# Fitting a Helical Minibinder to a Nucleotidyltransferase Domain

The surface covered by the binder had several kinds of chemistry side by side: a cluster of aspartates, a loop bearing a phenylalanine and a tyrosine, a hydrophobic strand, and a helix lined with polar and charged side chains. It belonged to the target, a nucleotidyltransferase domain-containing protein.

Target sequence: MLEPAREYRIRLEQKLGSRLIEVRVFGSRARGDARPDSDLDLFVLVDRADRATRNLATDVATDLNLERGFDPYLAPLVMDRVEFDDLRRRERRLVRDIVNEGIPV

Starting binder, 76 residues: SERERLLEELIRRLEKNETFSDAFDEFVDALADVIDEDAFDDLLDRFYDQLDVRQISRIRVIFNALIKASEEDEDD

Modelled complex:
């Protein structure tokens, strides 16, 4: 379950270095109620979520998805701190799931 | 082709995991014809307010996968 998430974090950290702040698994796989076809939801916190950074984070996930046949489907949600603070106001339940249930990798 | 097979599989996974709306269905239909990042960004701009952040994230992964698969099909 967590192996694809750890590989994702390792590869992304190699590209971003200290710009990568945190990767957490959240959603059903973090809660332990995932089905076999459930996505692997990844929260990815970076220092600045510009276009190039988002593209890198997506490319790493795409490479892993293609290598593993989308089993599981890796779905990175990429944000910086400003965007995460804004999300906290708009999607309080989603943010609580990430903070309270998320598993750092 | 490999692109068509991959697209069908990814749409099926989206259908299992997402609540669909008329806007989402229209977006997915349009995505099949998108061939570069500029066209993808234009499509996202049209639907930005109708999709949530998780749907956008998943769609970006699908688009990148389709582009990479298409590039591999061109190689001998």
């Amino acid at each position: 379950m967590l192996e694809p998430a750890r590989e994702y974090r390792i590869r992304l950290e190699q590209k971003l270095g200290s710009r990568l702040i945190e990767v957490r698994v959240f959603g059903s796989r973090a809660r332990g109620d995932a089905r076999p076809d459930s996505d692997l939801d990844l929260f990815v916190l970076v220092d600045r979520a510009d276009r190039a950074t988002r593209n890198l984070a997506t490319d790493v996930a795409t490479d892993l998805n293609l290598e593993r046949g989308f089993d599981p489907y890796l779905a990175p949600l990429v944000m910086d701190r400003v965007e995460f603070d804004d999300l906290r106001r708009r999607e309080r339940r989603l943010v609580r799931d990430i903070v309270n249930e998320g598993i750092p990798v | 082709s490999e692109r068509e097979r991959l697209l069908e599989e990814l749409i099926r996974r989206l259908e299992k995991n997402e609540t669909f709306s008329d806007a989402f269905d229209e977006f997915v239909d349009a995505l099949a014809d998108v061939i570069d990042e500029d066209a993808f960004d234009d499509l996202l701009d049209r639907f930005y307010d109708q999709l949530d952040v998780r749907q956008i994230s998943r769609i970006r992964v699908i688009f990148n996968a389709l582009i990479k698969a298409s590039e591999e099909d061109e190689d001998d």

At the start, the binder's first helix lay against target Phe70 and Tyr73, and its third offered acidic side chains to target Arg51. Its fourth met the target's Asp39 and Asp41, the strand around Pro76 and the helix around Thr62. All structures and binding effects described here were computed rather than measured, and they could be mistaken. Each step introduced mutations into the best design so far.

## Step 1: Leu7→His + Ala30→Lys

In the predictions, Leu7→His + Ala30→Lys appeared to boost binding, and both mutations were carried forward. Neither position, in the binder's first and second helices respectively, made a consistent target contact before or after. The contacts did not explain the gain, and neither mutation could be credited alone.

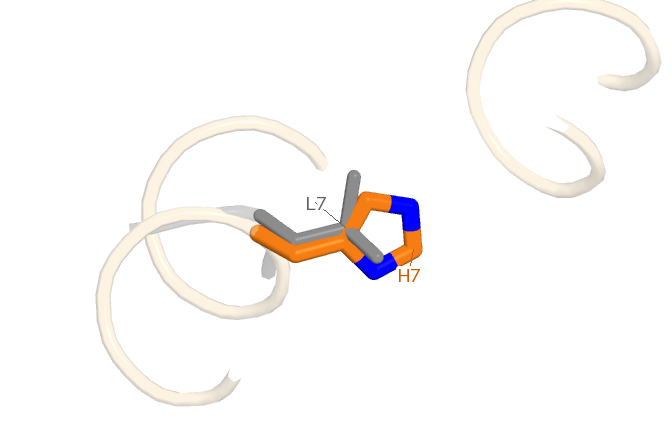
Leu7→His, with the old side chain gray and the new one orange; target residues, blue in close-ups, were too distant to be drawn. Throughout, dashed lines are the polar contacts of just the one model drawn; only those that persist from model to model count as bonds in the text.

## Step 2: Arg58→Phe

The Arg58→Phe variant was predicted to bind less tightly than the best design so far and was set aside. From the fourth helix, binder Arg58 had formed salt bridges with target Asp39 and Asp41, rested against Tyr73 and Ala75, and made a backbone hydrogen bond to Tyr73. Phenylalanine kept only the Tyr73 packing, suggesting that a neutral ring could not replace a positive charge beside these aspartates.

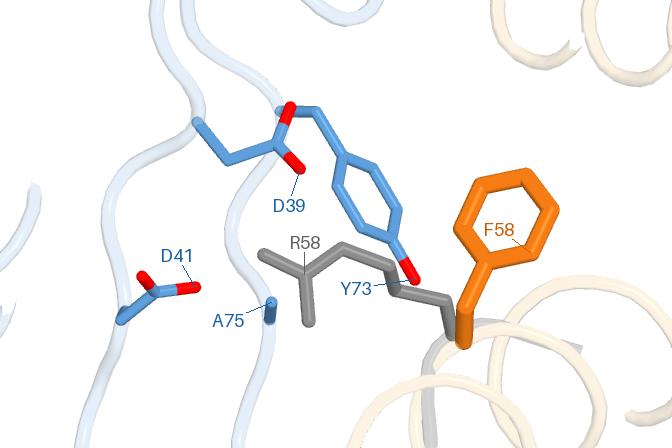
Arg58→Phe beside target Asp39, Asp41, Tyr73 and Ala75.

## Step 3: Asn17→Asp + Arg58→His

The complex with the Asn17→Asp + Arg58→His variant was modelled as weaker, and the pair was dropped. In a binder loop, Asn17 had hydrogen-bonded to target Asp39; aspartate instead brought like charges together. Binder His58 still touched target Asp39 and Tyr73 but formed no salt bridges. Either change could have been costly.

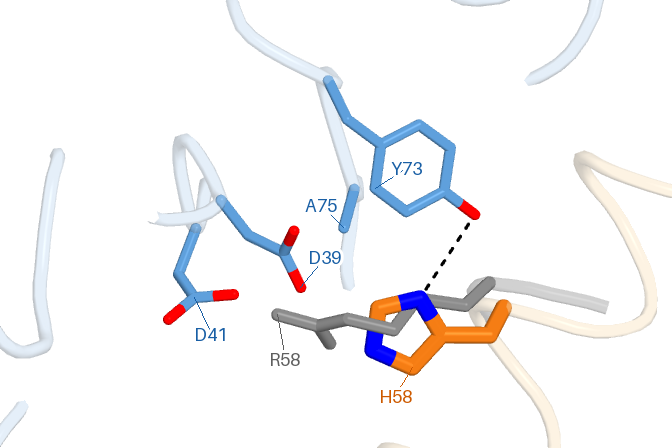
Arg58→His with target Asp39, Asp41, Tyr73 and Ala75.

## Step 4: Glu18→Asn

Glu18→Asn appeared to compromise predicted binding and was not kept. The binder's loop residue Glu18 had sat near the similarly charged target Asp41, whereas asparagine made no lasting contact. Removing a repulsion would ordinarily help, so the contacts left this result unexplained.

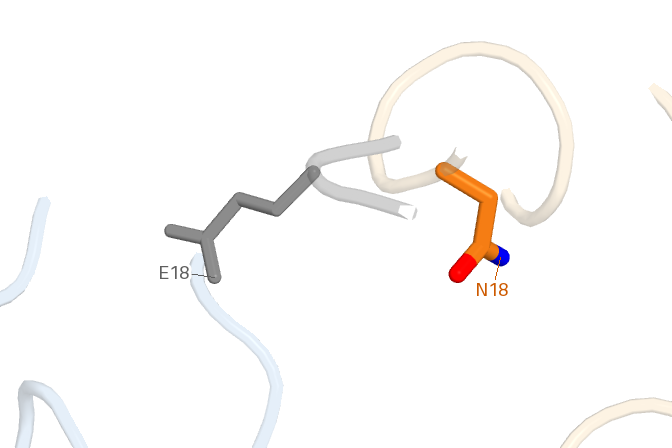
Glu18→Asn, with the old binder superimposed on the new pose and no target residue near enough to draw.

## Step 5: Arg13→Phe + Arg58→Asp

The Arg13→Phe + Arg58→Asp variant was predicted to bind far less tightly and was discarded. It could not be placed reliably on the target. Binder Arg13, in the first helix, had paired with target Asp39, hydrogen-bonded to the Phe70 backbone and leaned on Tyr73. Removing both arginines while adding an acid probably left the binder poorly matched to the aspartate cluster.

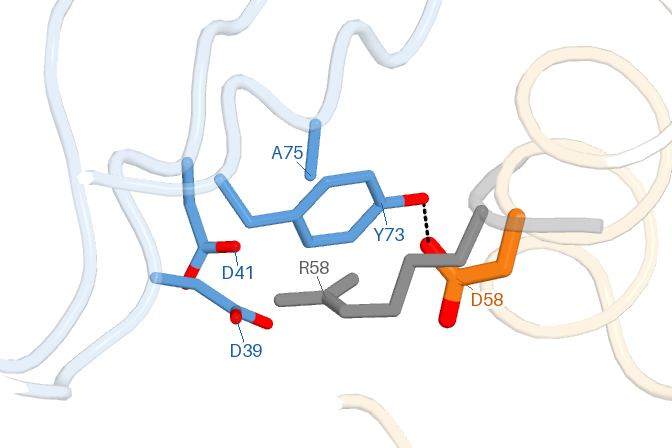
Arg58→Asp with target Asp39, Asp41, Tyr73 and Ala75.

## Step 6: Ile62→Leu

The complex with the Ile62→Leu variant was computed to be weaker, so isoleucine stayed. Binder Ile62, in the fourth helix, had packed against target Tyr73, which leucine only grazed. Binder Lys68 also lost contact with target Leu66. Since leucine and isoleucine are isomers, shape was a likelier cause than size.

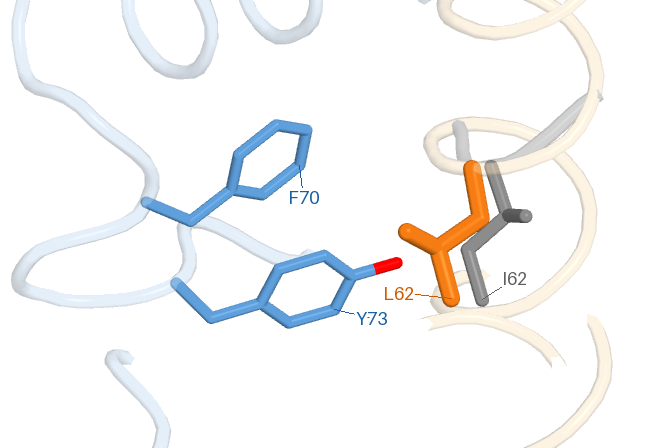
Ile62→Leu beside target Phe70 and Tyr73.

## Step 7: Leu10→Val + Arg54→Tyr

Leu10→Val + Arg54→Tyr appeared to compromise computed binding severely and was rejected. In the first helix, the shorter valine lost the contact that binder Leu10 had made with target Phe70. In the fourth, tyrosine touched target Phe26 and Leu77 instead of Leu94 and exchanged the salt bridge to target Asp41 for a hydrogen bond. The two effects could not be separated.

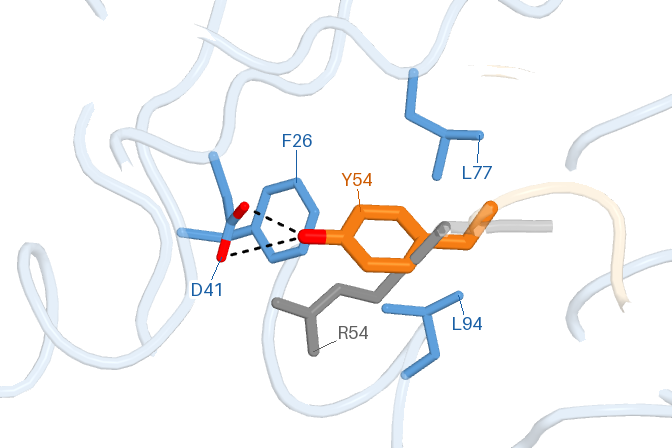
Arg54→Tyr among target Phe26, Asp41, Leu77 and Leu94.

## Step 8: Ser57→Ile + Val61→Trp

The Ser57→Ile + Val61→Trp variant was predicted to bind much less tightly and was dropped. No dependable bound arrangement emerged. On the binder's fourth helix, Ser57 had hydrogen-bonded to the backbone of target Pro76, and Val61 had nestled against target Tyr73 and Pro76. The replacements removed a hydroxyl and added bulk, plausibly crowding the helix away from the strand.

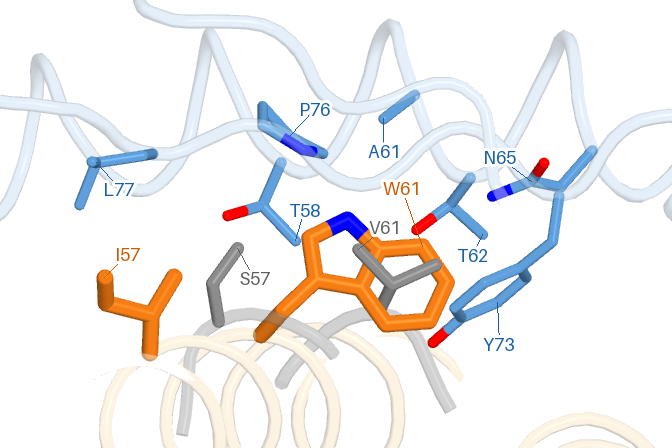
Ser57→Ile + Val61→Trp with nearby target residues, including Thr62, Tyr73, Pro76 and Leu77.

## Step 9: Glu18→Val + Arg58→His

The complex with the Glu18→Val + Arg58→His variant was modelled as weaker, and neither mutation was kept. Binder Val18 made no persistent contact, while His58 packed against and hydrogen-bonded to target Tyr73 without pairing with the aspartates. Both positions had already suffered when mutated singly, so either might have contributed.

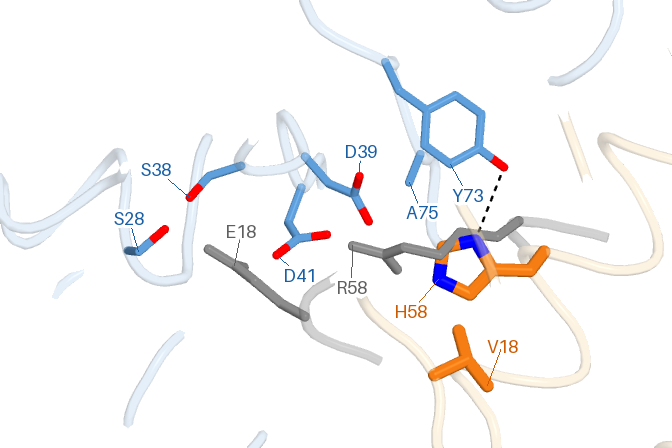
Glu18→Val + Arg58→His with target Ser28, Ser38, Asp39, Asp41, Tyr73 and Ala75.

## Step 10: Ala65→Phe

Ala65→Phe appeared to weaken predicted binding greatly and was set aside. Binder Ala65, in the fourth helix, had touched target Leu66; phenylalanine also reached Thr62 and Phe70. However, binder Arg13 and Ile62 lost their packing against target Tyr73, as did binder Asn64 against target Thr62. The rigid ring may have gained its contacts by displacing its neighbors.

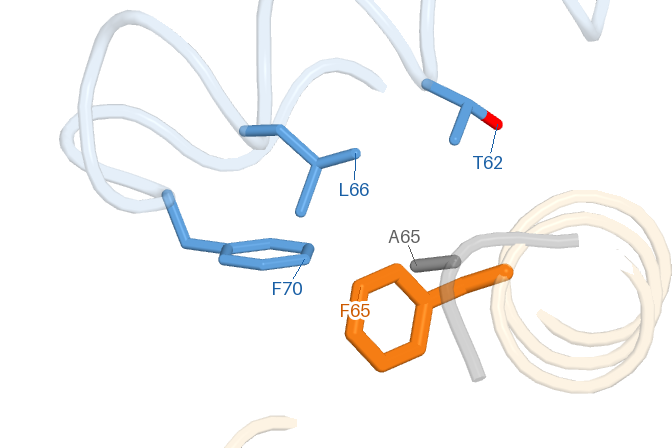
Ala65→Phe against target Thr62, Leu66 and Phe70.

## Step 11: Lys16→Glu

The Lys16→Glu variant was predicted to bind less tightly and was not retained. Neither side chain at this first-helix position consistently touched the target in this comparison, but binder Asn17 lost its hydrogen bond to target Asp39. Reversing a charge near the target's acidic loop may have caused repulsion at a distance.

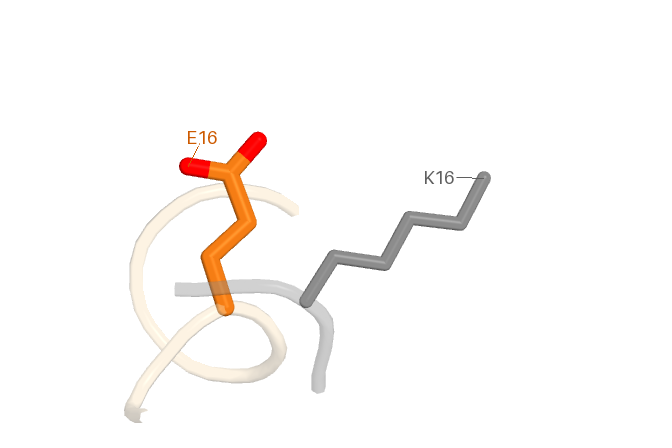
Lys16→Glu, with the old binder overlaid on the new pose and no target residue within drawing range.

## Step 12: Leu10→Ser

The complex with the Leu10→Ser variant was computed to be far weaker, so leucine remained. Binder Leu10 had rested on target Phe70, and with small, polar serine there, the binder's placement became uncertain. This single mutation suggested a hydrophobic anchor, consistent with the loss of the same contact in step 7.

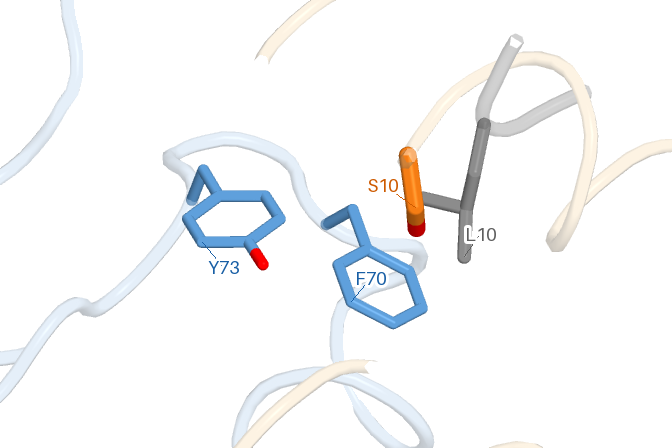
Leu10→Ser with target Phe70 and Tyr73.

## Step 13: Arg58→Met + Lys68→Met

Arg58→Met + Lys68→Met appeared to compromise modelled binding severely and was discarded. The variant found no trustworthy position on the target. Binder Lys68, in the fourth helix, had formed salt bridges with target Asp59 and Asp63 while lying across Thr62 and Leu66. Methionines offered length without charge, probably leaving both acidic patches short of partners.

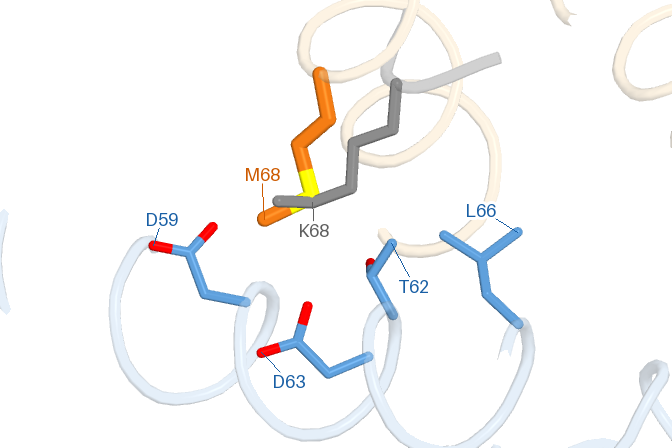
Lys68→Met with target Asp59, Thr62, Asp63 and Leu66.

## Step 14: Arg13→His + Ala65→Met

The Arg13→His + Ala65→Met variant was predicted to bind about as tightly as the best design so far, which stayed unchanged. Binder His13 hydrogen-bonded to target Asp39 and touched Phe70 and Tyr73. Binder Met65 spread over target Thr62, Leu66, Phe70 and Tyr73, while binder Arg58 and Val61 lost their packing against that tyrosine. Gains and losses may have cancelled, with flexible methionine perhaps easier to accommodate than phenylalanine.

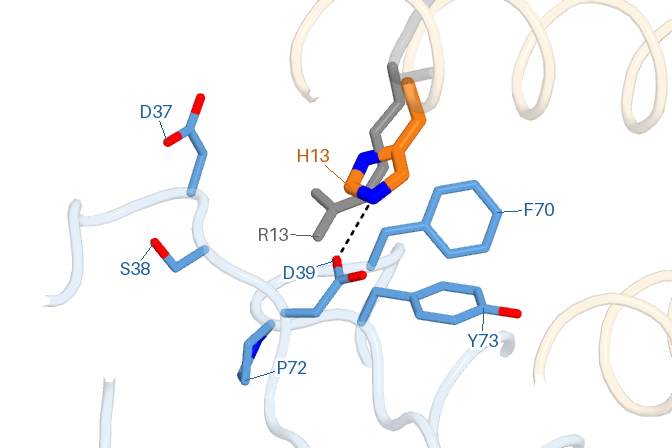
Arg13→His with nearby target residues, including Asp37, Asp39, Phe70 and Tyr73.

## Step 15: Asn17→Ser + Val53→Leu

The complex with the Asn17→Ser + Val53→Leu variant was modelled as tighter, making this the best design so far. Binder Ser17 preserved the hydrogen bond to target Asp39 with a shorter side chain. In the fourth helix, binder Leu53 only brushed target Leu77 and Leu87, where valine had packed. These contacts neither explained the gain nor showed which mutation supplied it.

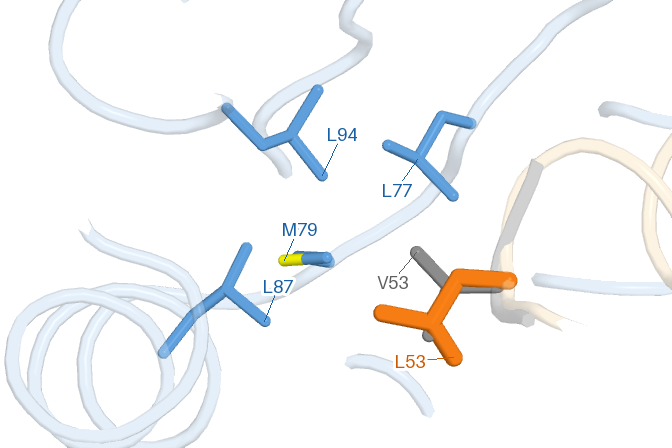
Val53→Leu among target Leu77, Met79, Leu87 and Leu94.

## Step 16: Arg13→Ala + Lys68→Pro

Arg13→Ala + Lys68→Pro appeared to reduce predicted binding sharply and was rejected. Binder Ala13 touched target Phe70 and Tyr73 but lacked arginine's hydrogen bond to the Phe70 backbone. Binder Pro68 gave up lysine's packing and its salt bridges to target Asp59 and Asp63. Proline might also have distorted the helix, although its share of the loss was not isolated.

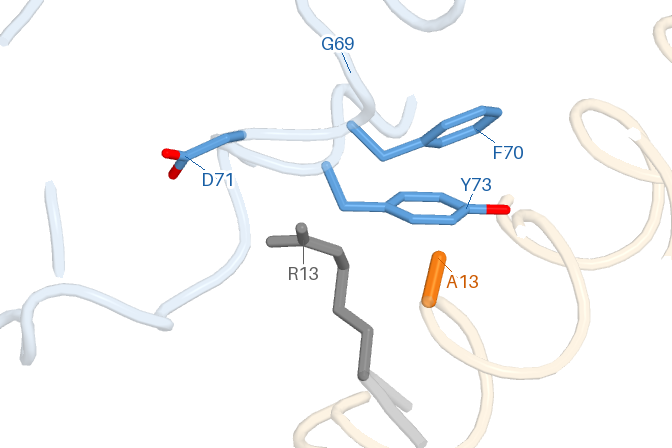
Arg13→Ala beside target Gly69, Phe70, Asp71 and Tyr73.

## Step 17: Ser17→Arg

The Ser17→Arg variant was predicted to bind far less tightly, so serine stayed. Arginine lost the hydrogen bond to target Asp39 and found no regular partner. Binder Leu10 and Leu14 also came away from target Phe70 and Tyr73, respectively. Despite its complementary charge, arginine was probably too large for this loop position.

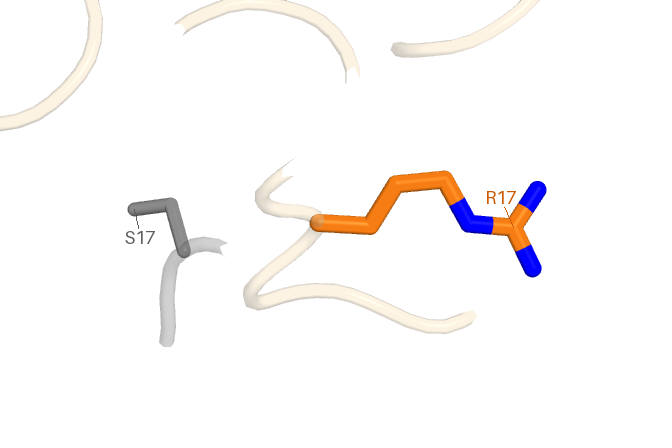
Ser17→Arg, with the old binder superimposed on the new pose and no target residue close enough to show.

## Step 18: Asn64→Ala

The complex with the Asn64→Ala variant was computed to be about as tight as before, and the mutation was not adopted. Both side chains packed against target Thr62 from the fourth helix. Binder Glu37 gained contacts with target Arg51 and Asn55, while binder Lys68 lost its salt bridge to target Asp59. The amide seemed dispensable.

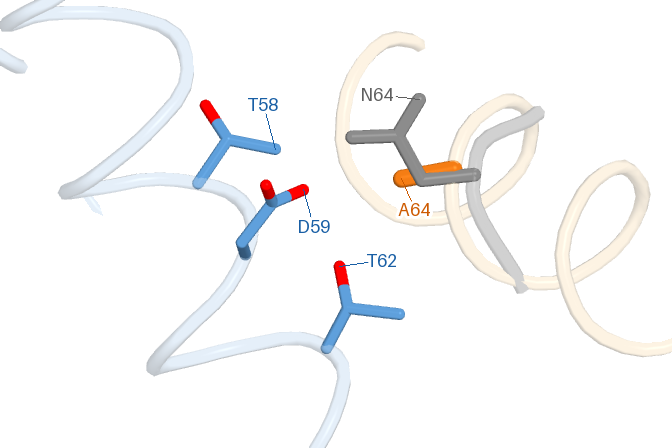
Asn64→Ala beside target Thr58, Asp59 and Thr62.

## Step 19: Ile62→Ala

Ile62→Ala appeared to boost predicted binding greatly and was kept. Side-chain packing against target Tyr73 gave way to a hydrogen bond from the binder's backbone to that residue. Binder Arg13, Glu37 and Arg54 gained contacts with target Tyr73, Arg51 and Phe26, respectively. Alanine probably let the helix settle closer, whereas leucine had loosened the packing without removing any bulk.

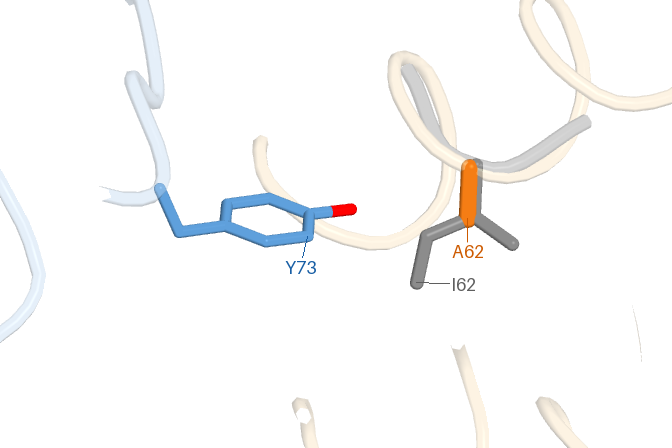
Ile62→Ala beside target Tyr73.

## The best design and what the target favored

The design from step 19 was the best overall, carrying Leu7→His + Asn17→Ser + Ala30→Lys + Val53→Leu + Ile62→Ala. It was predicted to bind far more tightly than the starting binder, and its interface was modelled with confidence.

Final sequence: SERERLHEELIRRLEKSETFSDAFDEFVDKLADVIDEDAFDDLLDRFYDQLDLRQISRIRVAFNALIKASEEDEDD

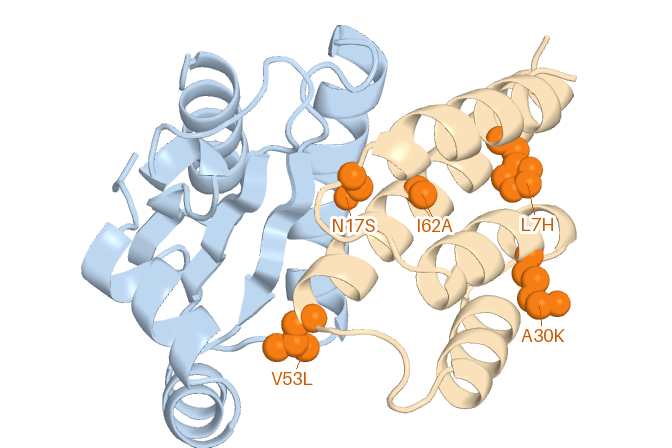
The whole final complex, with the target pale blue, the binder pale orange and the side chains that differed from the start as orange spheres.

The predictions favored positive side chains facing the target's acidic patches. Binder Arg58, paired with target Asp39 and Asp41, was the clearest case. Binder Arg13, Arg54 and Lys68 also formed salt bridges, although they were mutated only in pairs, and one pair containing His13 was tolerated. Binder Glu37 and Asp41 complemented target Arg51 but were never varied.

Around the target's Phe70, Tyr73 and Pro76, the predictions favored a close fit: leucine at binder position 10, alanine at 62, and compact residues at 57, 61 and 65, though methionine at 65 was tolerated alongside His13. The binder's loop fared best with a small, neutral hydrogen-bond donor at 17 and glutamate retained at 18.

The changes to avoid, on these predictions, were removing the charge at binder position 58, reversing it at 16, shortening Leu10, and placing bulky side chains such as arginine at 17, phenylalanine at 65, or isoleucine and tryptophan together at 57 and 61.